Researcher: The target is Hcp, the type VI secretion system needle protein.

Target sequence: MGSFRATLELGGKEYDVLYSNYEFSRNTDSKGKPSSSISGGRVSVTVESTEDTTAIEAMLNSQFKAVDGKIIYKKTEEDAKMKEIEFKNAYIVHYKETLDANNEVPMAIAMTFSAETITVGNAELDNRWPKV

Starting minibinder: SSPEERRAGKILLIILEEAEEHGQSPEEAWEFAKNVGREAARRLAERFSSGEEFVRYVKERYQ

In silico complex, binder last:
């Protein structure tokens, strides 16, 4: 198997990642030069849910509380870290889960985090959100 | 198809729908699918010769 294994660490729990996405962008002017600060700090992740209810409980209780989390990518054969995405002081801004009692559709949780700080390897974006 | 194969296809549908929600092309979604850690899903994705074929198959069969 030559695929990558990814896990999400969130709230002291680990989840198997099916899909992840993050993006950084900035506007450009008519000369093609940057014309705004960098937009970023959103991380979307879809994990396979487990039978416990911790994810649903965390969603309900943490919707107004910032969290820290990390996505770790490893080669499945070597168990060696390939890449790490860390987000700090983040809020869940999208959460979708489909439950299927017939086990016909894999149970998955799609989440999007809006983070003040996101680190990809050694690169960091700090949005420096207003404190007051 | 077997329950295992049907589950693999539903995983591909999840990947495709998330990729589309984030503006990714059929080819980009297919590349994600060919690298997913779920072996049965990855093997199913590897059967196709283009992202368009992958998307058509998954949507017609599992959506």
């Amino acid at each position: 198997m030559g695929s990558f294994r990814a896990t999400l660490e969130l709230g002291g729990k680990e989840y198997d990642v099916l899909y992840s996405n993050y993006e950084f962008s900035r506007n450009t002017d008519s000369k093609g030069k940057p014309s705004s600060s960098i937009s970023g700090g959103r991380v979307s992740v879809t994990v396979e849910s487990t039978e416990d209810t911790t994810a649903i409980e965390a969603m309900l209780n943490s919707q107004f509380k910032a969290v820290d989390g990390k996505i770790i990518y490893k080669k499945t054969e070597e168990d060696a870290k390939m890449k790490e995405i860390e987000f700090k002081n983040a809020y869940i801004v999208h959460y979708k889960e489909t439950l299927d009692a017939n086990n016909e559709v894999p149970m998955a949780i799609a989440m999007t985090f809006s983070a003040e700080t996101i680190t990809v390897g050694n690169a960091e974006l700090d949005n420096r959100w207003p404190k007051v | 198809s077997s329950p295992e194969e049907r589950r693999a296809g539903k995983i591909l549908l999840i990947i495709l729908e998330e990729a589309e929600e984030h503006g990714q092309s059929p080819e980009e979604a297919w590349e994600f699918a060919k690298n997913v850690g779920r072996e049965a899903a990855r093997r199913l994705a590897e059967r196709f010769s283009s992202g368009e074929e992958f998307v058509r198959y998954v949507k017609e069969r599992y959506q």

Modeller: Every structure and outcome here is a computed prediction, not a laboratory measurement.

Researcher: The first mutant is I14R. Binder Ile14, in helix 1, rests against Hcp Leu18 and Ala108. What happens?

Modeller: It ranks far worse than the starting design, with no reliable placement on Hcp. A long, charged side chain probably suits this nonpolar patch poorly.

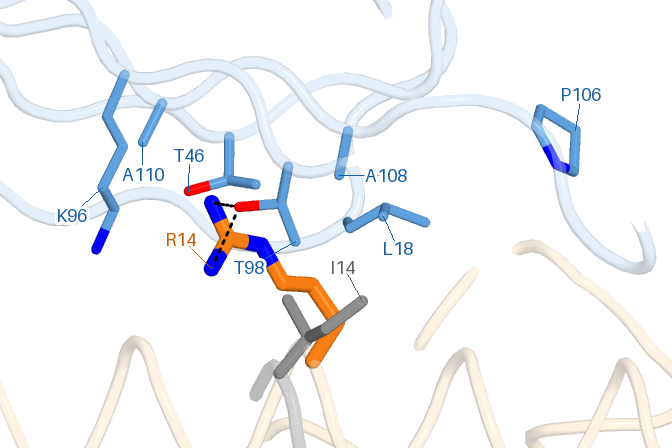
I14R near Hcp Leu18, Thr98 and Ala108, with the old side chain gray, the new one orange and target residues blue. Only one of the repeated predictions is pictured each time, with dashes for its possible hydrogen bonds; a bond that most other predictions lack is treated as absent in the text.

Researcher: What about I11S+I14E+I15V, all in helix 1? Besides Ile14's contacts, Ile15 grazes Hcp Leu18 and Tyr19, while Ile11 has no consistent partner.

Modeller: The complex is predicted to be greatly destabilized, and its arrangement is uncertain. Making this helix face less hydrophobic is a plausible cause, but no single substitution can be blamed.

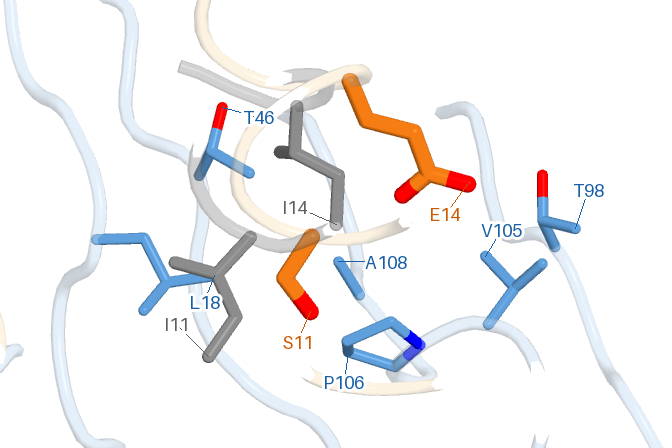
I11S and I14E, overlaid on the earlier pose, near Hcp Leu18, Val105 and Ala108.

Researcher: A19L enlarges a helix 1 alanine that just brushes Hcp Tyr19.

Modeller: That ranks worse, and the binder has no dependable pose. There may be too little room for leucine beside the tyrosine ring.

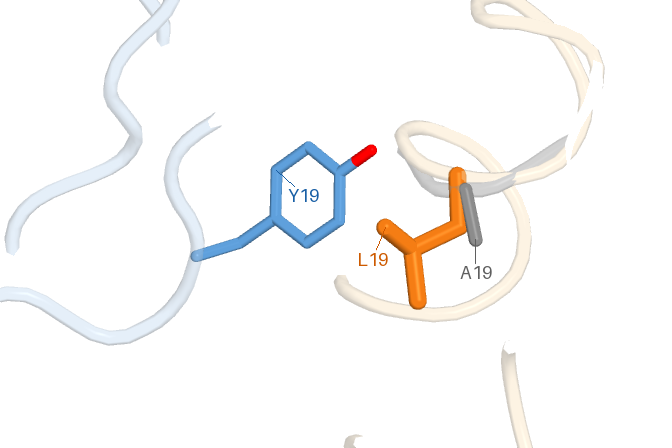
A19L, overlaid on the earlier pose, beside Hcp Tyr19.

Researcher: And R7H? Arg7, early in helix 1, forms a salt bridge with Hcp Glu48 and leans on Pro106.

Modeller: It ranks better and becomes the current lead. The binder shifts, bringing His7 against Hcp Met107. Binder Lys10 moves from Hcp Val105 to Met107, and binder Ile11 now meets Hcp Leu18 and Glu48. The gain may come from this reseating more than from histidine itself.

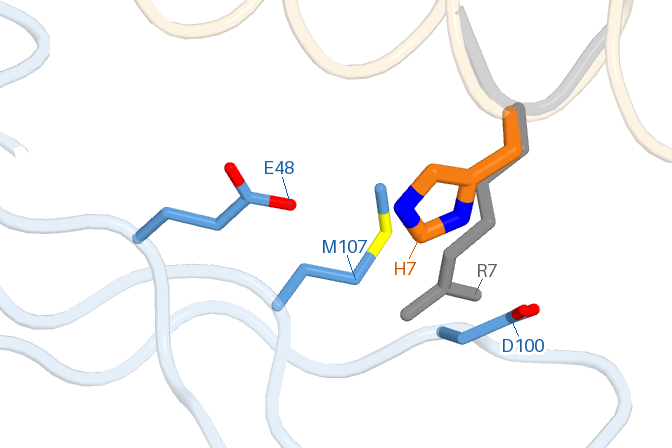
R7H near Hcp Glu48, Asp100 and Met107, with the old binder overlaid on the new pose.

Researcher: Q24D is in the loop after helix 1, where Gln24 touches Hcp Tyr19 and hydrogen-bonds to it.

Modeller: Aspartate is predicted to stabilize the complex, so it joins His7 in the current lead. It keeps both interactions, while binder Phe32 gains contact with Hcp Ser20 and Pro130. The shorter side chain may let this end settle closer.

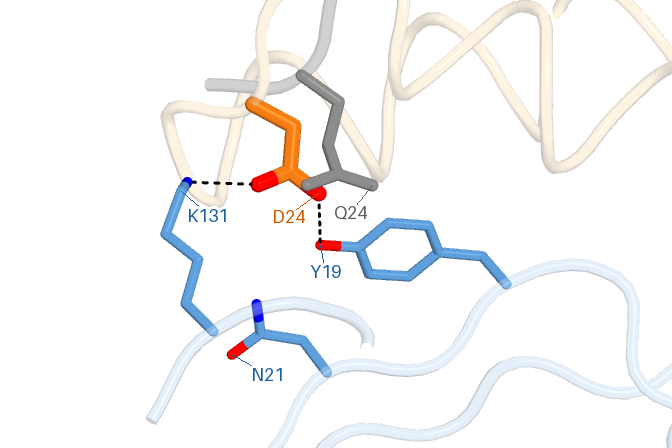
Q24D with Hcp Tyr19, Asn21 and Lys131.

Researcher: How about E31A? Glu31, in helix 2, makes no lasting contact with the target.

Modeller: The mutant ranks worse. Ala31 has no partner either, but binder Glu18 loses its hydrogen bond to Hcp Thr46, and Phe32 leaves Hcp Pro130. The effect seems indirect, and the contacts don't reveal its cause.

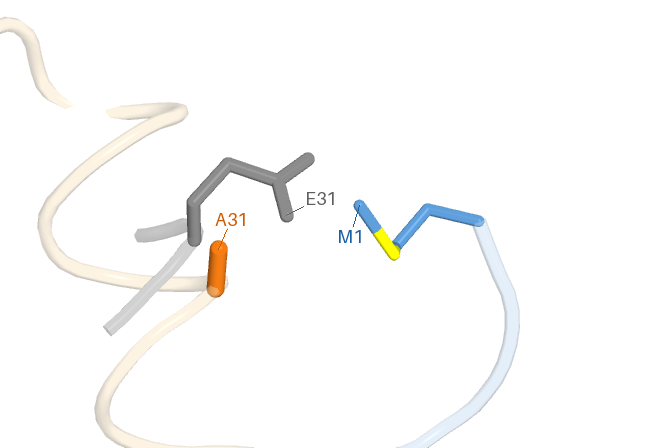
E31A near Hcp Met1.

Researcher: Consider F32L+R38Y+R42K. Phe32, in helix 2, lies against Hcp Tyr19, Ser20 and Pro130. Arg38, in the following loop, pairs with Hcp Glu48, and Arg42, in helix 3, skims Hcp Ser3.

Modeller: Together they rank far below the current lead, with no credible docked arrangement. Losing both an aromatic contact and a salt bridge could explain it, though this mutant cannot separate the effects.

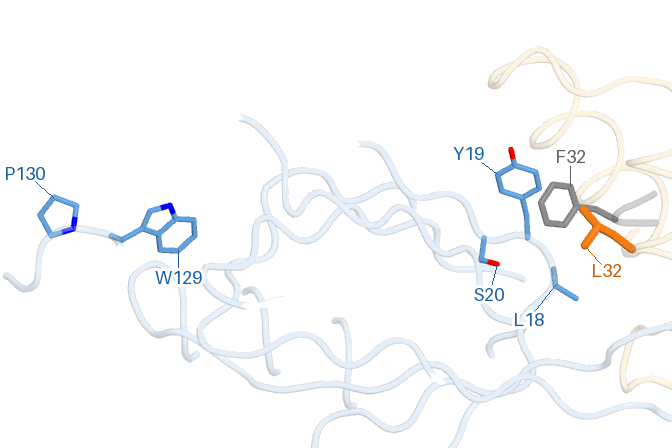
F32L near Hcp Tyr19, Ser20 and Pro130.

Researcher: What does I11R do, now that binder Ile11 sits against Hcp Leu18 and Glu48?

Modeller: It is predicted to destabilize the complex severely, leaving the binder's position unresolved. Arginine might seem a good partner for Glu48, but nonpolar contact with Leu18 probably matters more here.

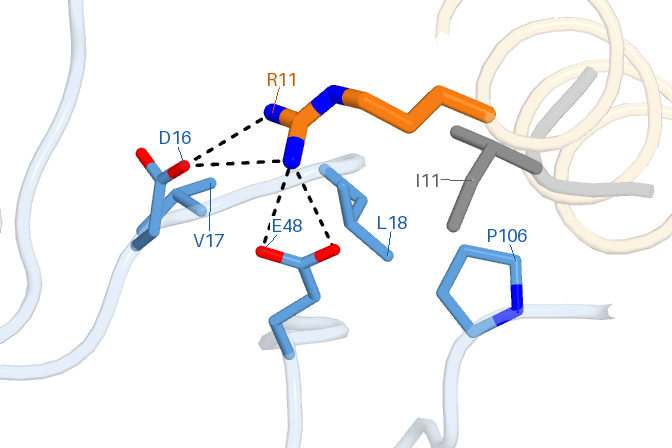
I11R near Hcp Asp16, Leu18 and Glu48.

Researcher: N35Y replaces a helix 2 asparagine that touches Hcp Phe4.

Modeller: The ranking is essentially unchanged, and Asn35 stays. Tyrosine reaches Hcp Ser3 as well as Phe4, while binder Phe32 loses Hcp Pro130. This site seems to accept a ring without rewarding it.

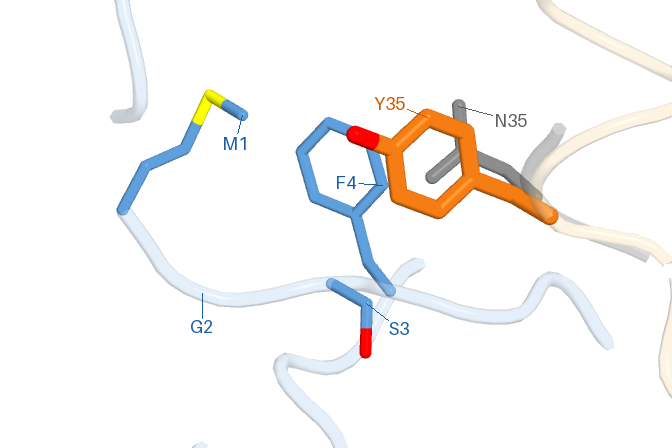
N35Y beside Hcp Met1, Gly2, Ser3 and Phe4.

Researcher: What about F32L alone, at the binder's contact with Hcp Tyr19, Ser20 and Pro130?

Modeller: It ranks worse. Leucine retains only Tyr19. Binder Glu18 and Glu21 lose their salt bridges to Hcp Lys96, binder His22 loses its hydrogen bond to Hcp Ser44, and binder Arg42 approaches the like-charged Hcp Arg5. The aromatic ring may help hold helix 1 in position too.

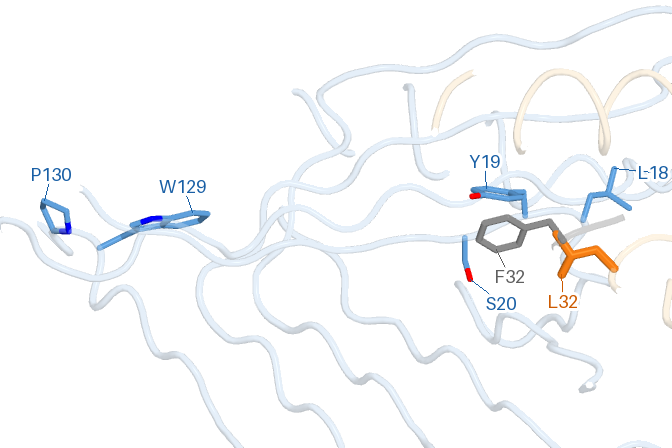
F32L with Hcp Leu18, Tyr19, Ser20 and Pro130.

Researcher: Next is H7R+G37R+R43K. In the current lead, His7 hydrogen-bonds to Hcp Glu48. Gly37, in the loop after helix 2, lightly touches Hcp Arg5, and Arg43, in helix 3, has no regular partner.

Modeller: This combination ranks better and is the new current lead, keeping Asp24. Arg7 forms a salt bridge with Hcp Glu48, hydrogen-bonds to the backbone of Ser49 and Pro106, and contacts Met107. Arg37 pairs with Hcp Asp16, though it also nears the positive Arg5. Lys43 stays unengaged. Arginine at 7 makes different contacts than it did at the start, which may explain why its return is compatible with a gain, but the credit belongs to the set.

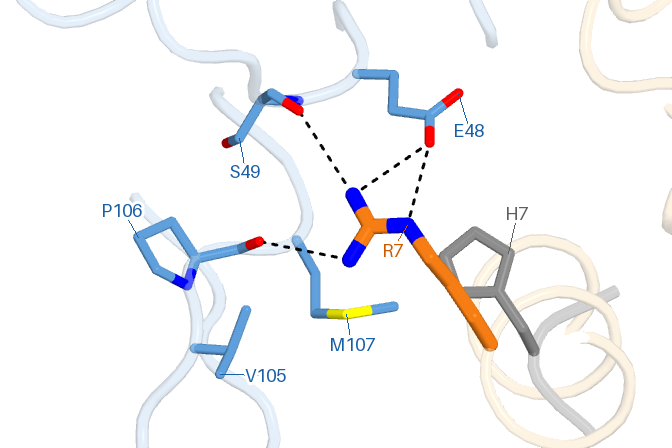
H7R with Hcp Glu48, Ser49, Pro106 and Met107.

Researcher: And F32W? Binder Phe32 now touches Hcp Tyr19 and Ser20.

Modeller: It ranks about level, so phenylalanine remains. Tryptophan also reaches Hcp Phe4, Ala6, Val17, Leu18 and Tyr73. Binder Arg6 gains a salt bridge to Hcp Asp100, and binder Lys34 and Asn35 engage Hcp Gly2. However, Glu18's hydrogen bond to Hcp Thr46 and Asn35's contact with Hcp Ser3 disappear. Either aromatic ring seems adequate, and broader contact brings no clear predicted benefit.

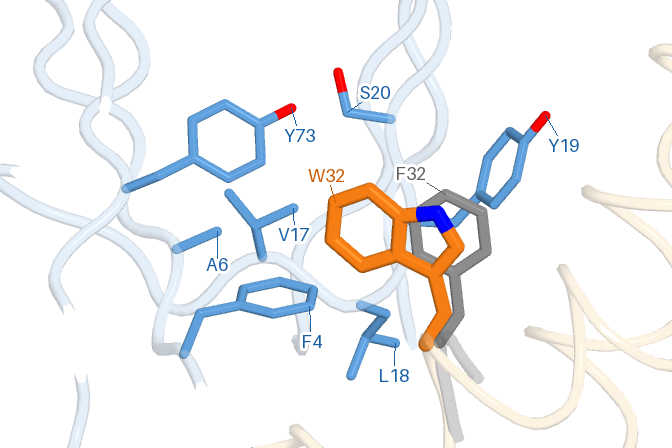
F32W among Hcp Phe4, Val17, Tyr19, Ser20 and Tyr73.

Researcher: H22N changes the end of helix 1. His22 nestles against Hcp Tyr19, Asn21 and Ser44, with a hydrogen bond to the serine.

Modeller: The prediction is a less stable complex. Asparagine keeps Tyr19 and Asn21 but loses Ser44, perhaps because it is too short. Binder Lys10 also parts from Hcp Asp100, and Glu18 loses its bond to Hcp Thr46.

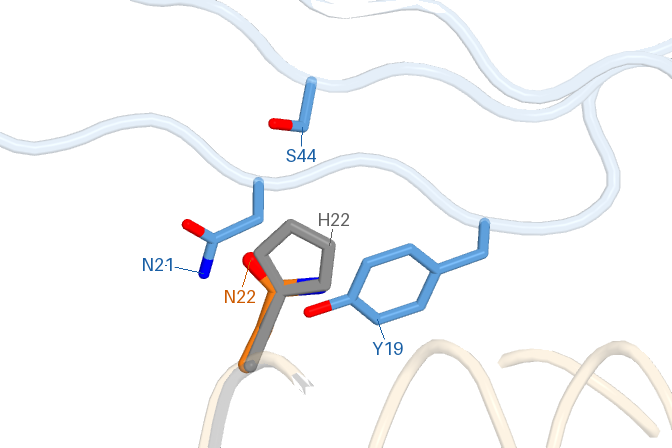
H22N with Hcp Tyr19, Asn21 and Ser44.

Researcher: How does I14R fare in the current lead, where binder Ile14 rests on Hcp Thr98 and Ala108?

Modeller: Again it ranks far worse. This time arginine has a defined position, touching Ala108 and hydrogen-bonding to Thr98 and the backbone of Hcp Leu99. But binder Lys10 loses its salt bridge to Hcp Asp100, and Ile11 loses Hcp Glu48. New hydrogen bonds apparently cannot replace the fit of a compact hydrophobic residue.

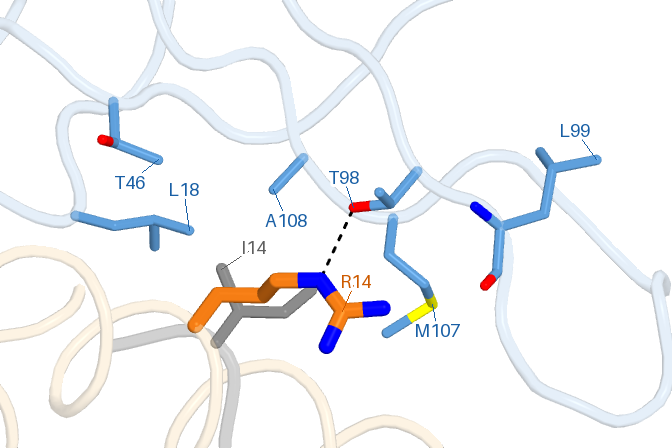
I14R with Hcp Thr98, Leu99 and Ala108.

Researcher: R37E reverses a charge in the binder's loop. Arg37 pairs with Hcp Asp16 and lies close to Hcp Arg5.

Modeller: There is no appreciable change in rank, and Arg37 is kept. Glutamate forms a salt bridge with Arg5 but sits against the like-charged Asp16. Each charge seems to get a similar mix of attraction and repulsion.

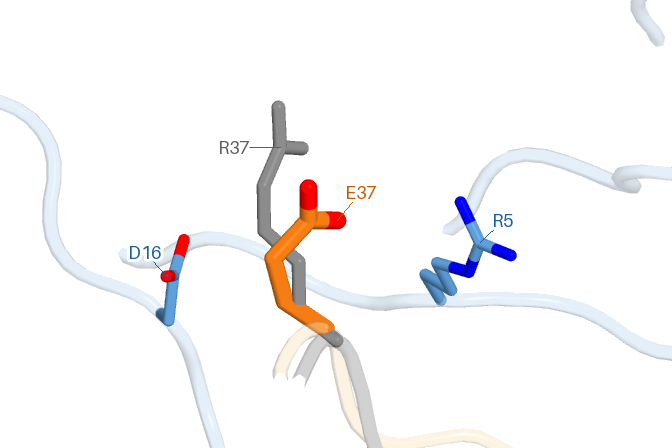
R37E with Hcp Arg5 and Asp16.

Researcher: What about K10Y+I15N+E18M, along helix 1? Lys10 pairs with Hcp Asp100 and touches Met107, and Ile15 contacts Hcp Leu18. Glu18 lies against Hcp Tyr19, hydrogen-bonds to Thr46 and pairs with Lys96.

Modeller: These are predicted to destabilize the complex sharply, and no trustworthy pose emerges. They remove charged partners and put a polar group beside a leucine. Any of those changes could contribute.

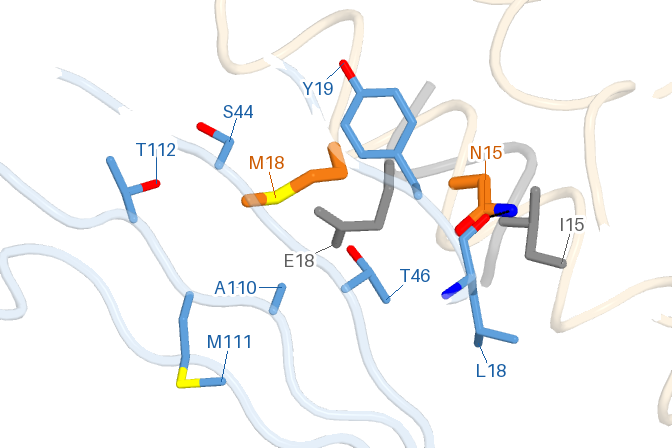
E18M and I15N near Hcp Leu18, Tyr19 and Thr46.

Researcher: And I15H+E28I+N35H? Ile15 contacts Hcp Leu18. In helix 2, Glu28 grazes Hcp Lys131, while Asn35 touches Hcp Ser3 and Phe4 and hydrogen-bonds to Phe4's backbone.

Modeller: The mutant ranks much worse and cannot be placed with confidence. Since position 35 tolerated tyrosine earlier, losing Ile15 is a reasonable suspect, but nothing isolates it.

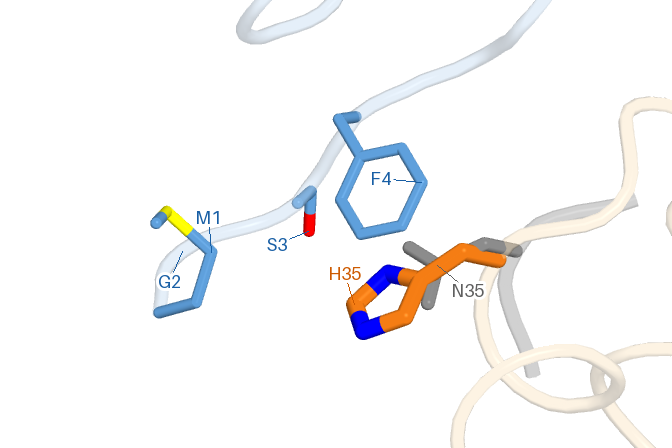
N35H near Hcp Gly2, Ser3 and Phe4.

Researcher: Which design comes out best overall?

Modeller: The one carrying Q24D+G37R+R43K, with position 7 back to arginine. It ranks far better than the start, and its interface is predicted with confidence.

Final sequence: SSPEERRAGKILLIILEEAEEHGDSPEEAWEFAKNVRREAARKLAERFSSGEEFVRYVKERYQ

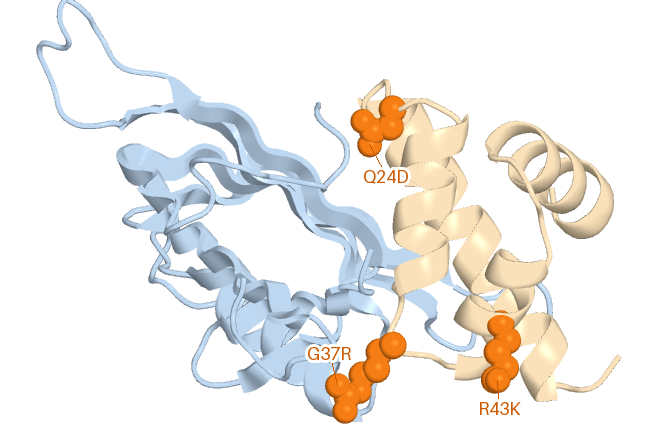
The final complex, with Hcp pale blue, the binder pale orange and side chains that differ from the start as orange spheres.

Researcher: So what does Hcp want from a binder?

Modeller: The predictions favor a helix with a compact hydrophobic face across Hcp's strands: binder Ile11 and Ile15 at Hcp Leu18, and Ile14 at Hcp Thr98 and Ala108. Around Hcp Tyr19, they favor a small residue at binder position 19, aspartate at 24, an aromatic ring at 32, and histidine at 22 reaching Hcp Ser44.

Complementary charges border that face in the best design. Binder Arg7 and Arg38 meet Hcp Glu48, Lys10 meets Hcp Asp100, and Glu18 and Glu21 meet Hcp Lys96, though their individual worth is not established. Position 35 accepts asparagine or tyrosine, and 37 accepts either charge.

The predictions argue against arginine at 11 or 14, leucine at 19 or 32, and asparagine at 22. They also warn against trimming Glu31 to alanine, even though it has no steady partner on Hcp. Extra contacts alone do not ensure a better rank, so preserving the fit of helix 1 appears to come first.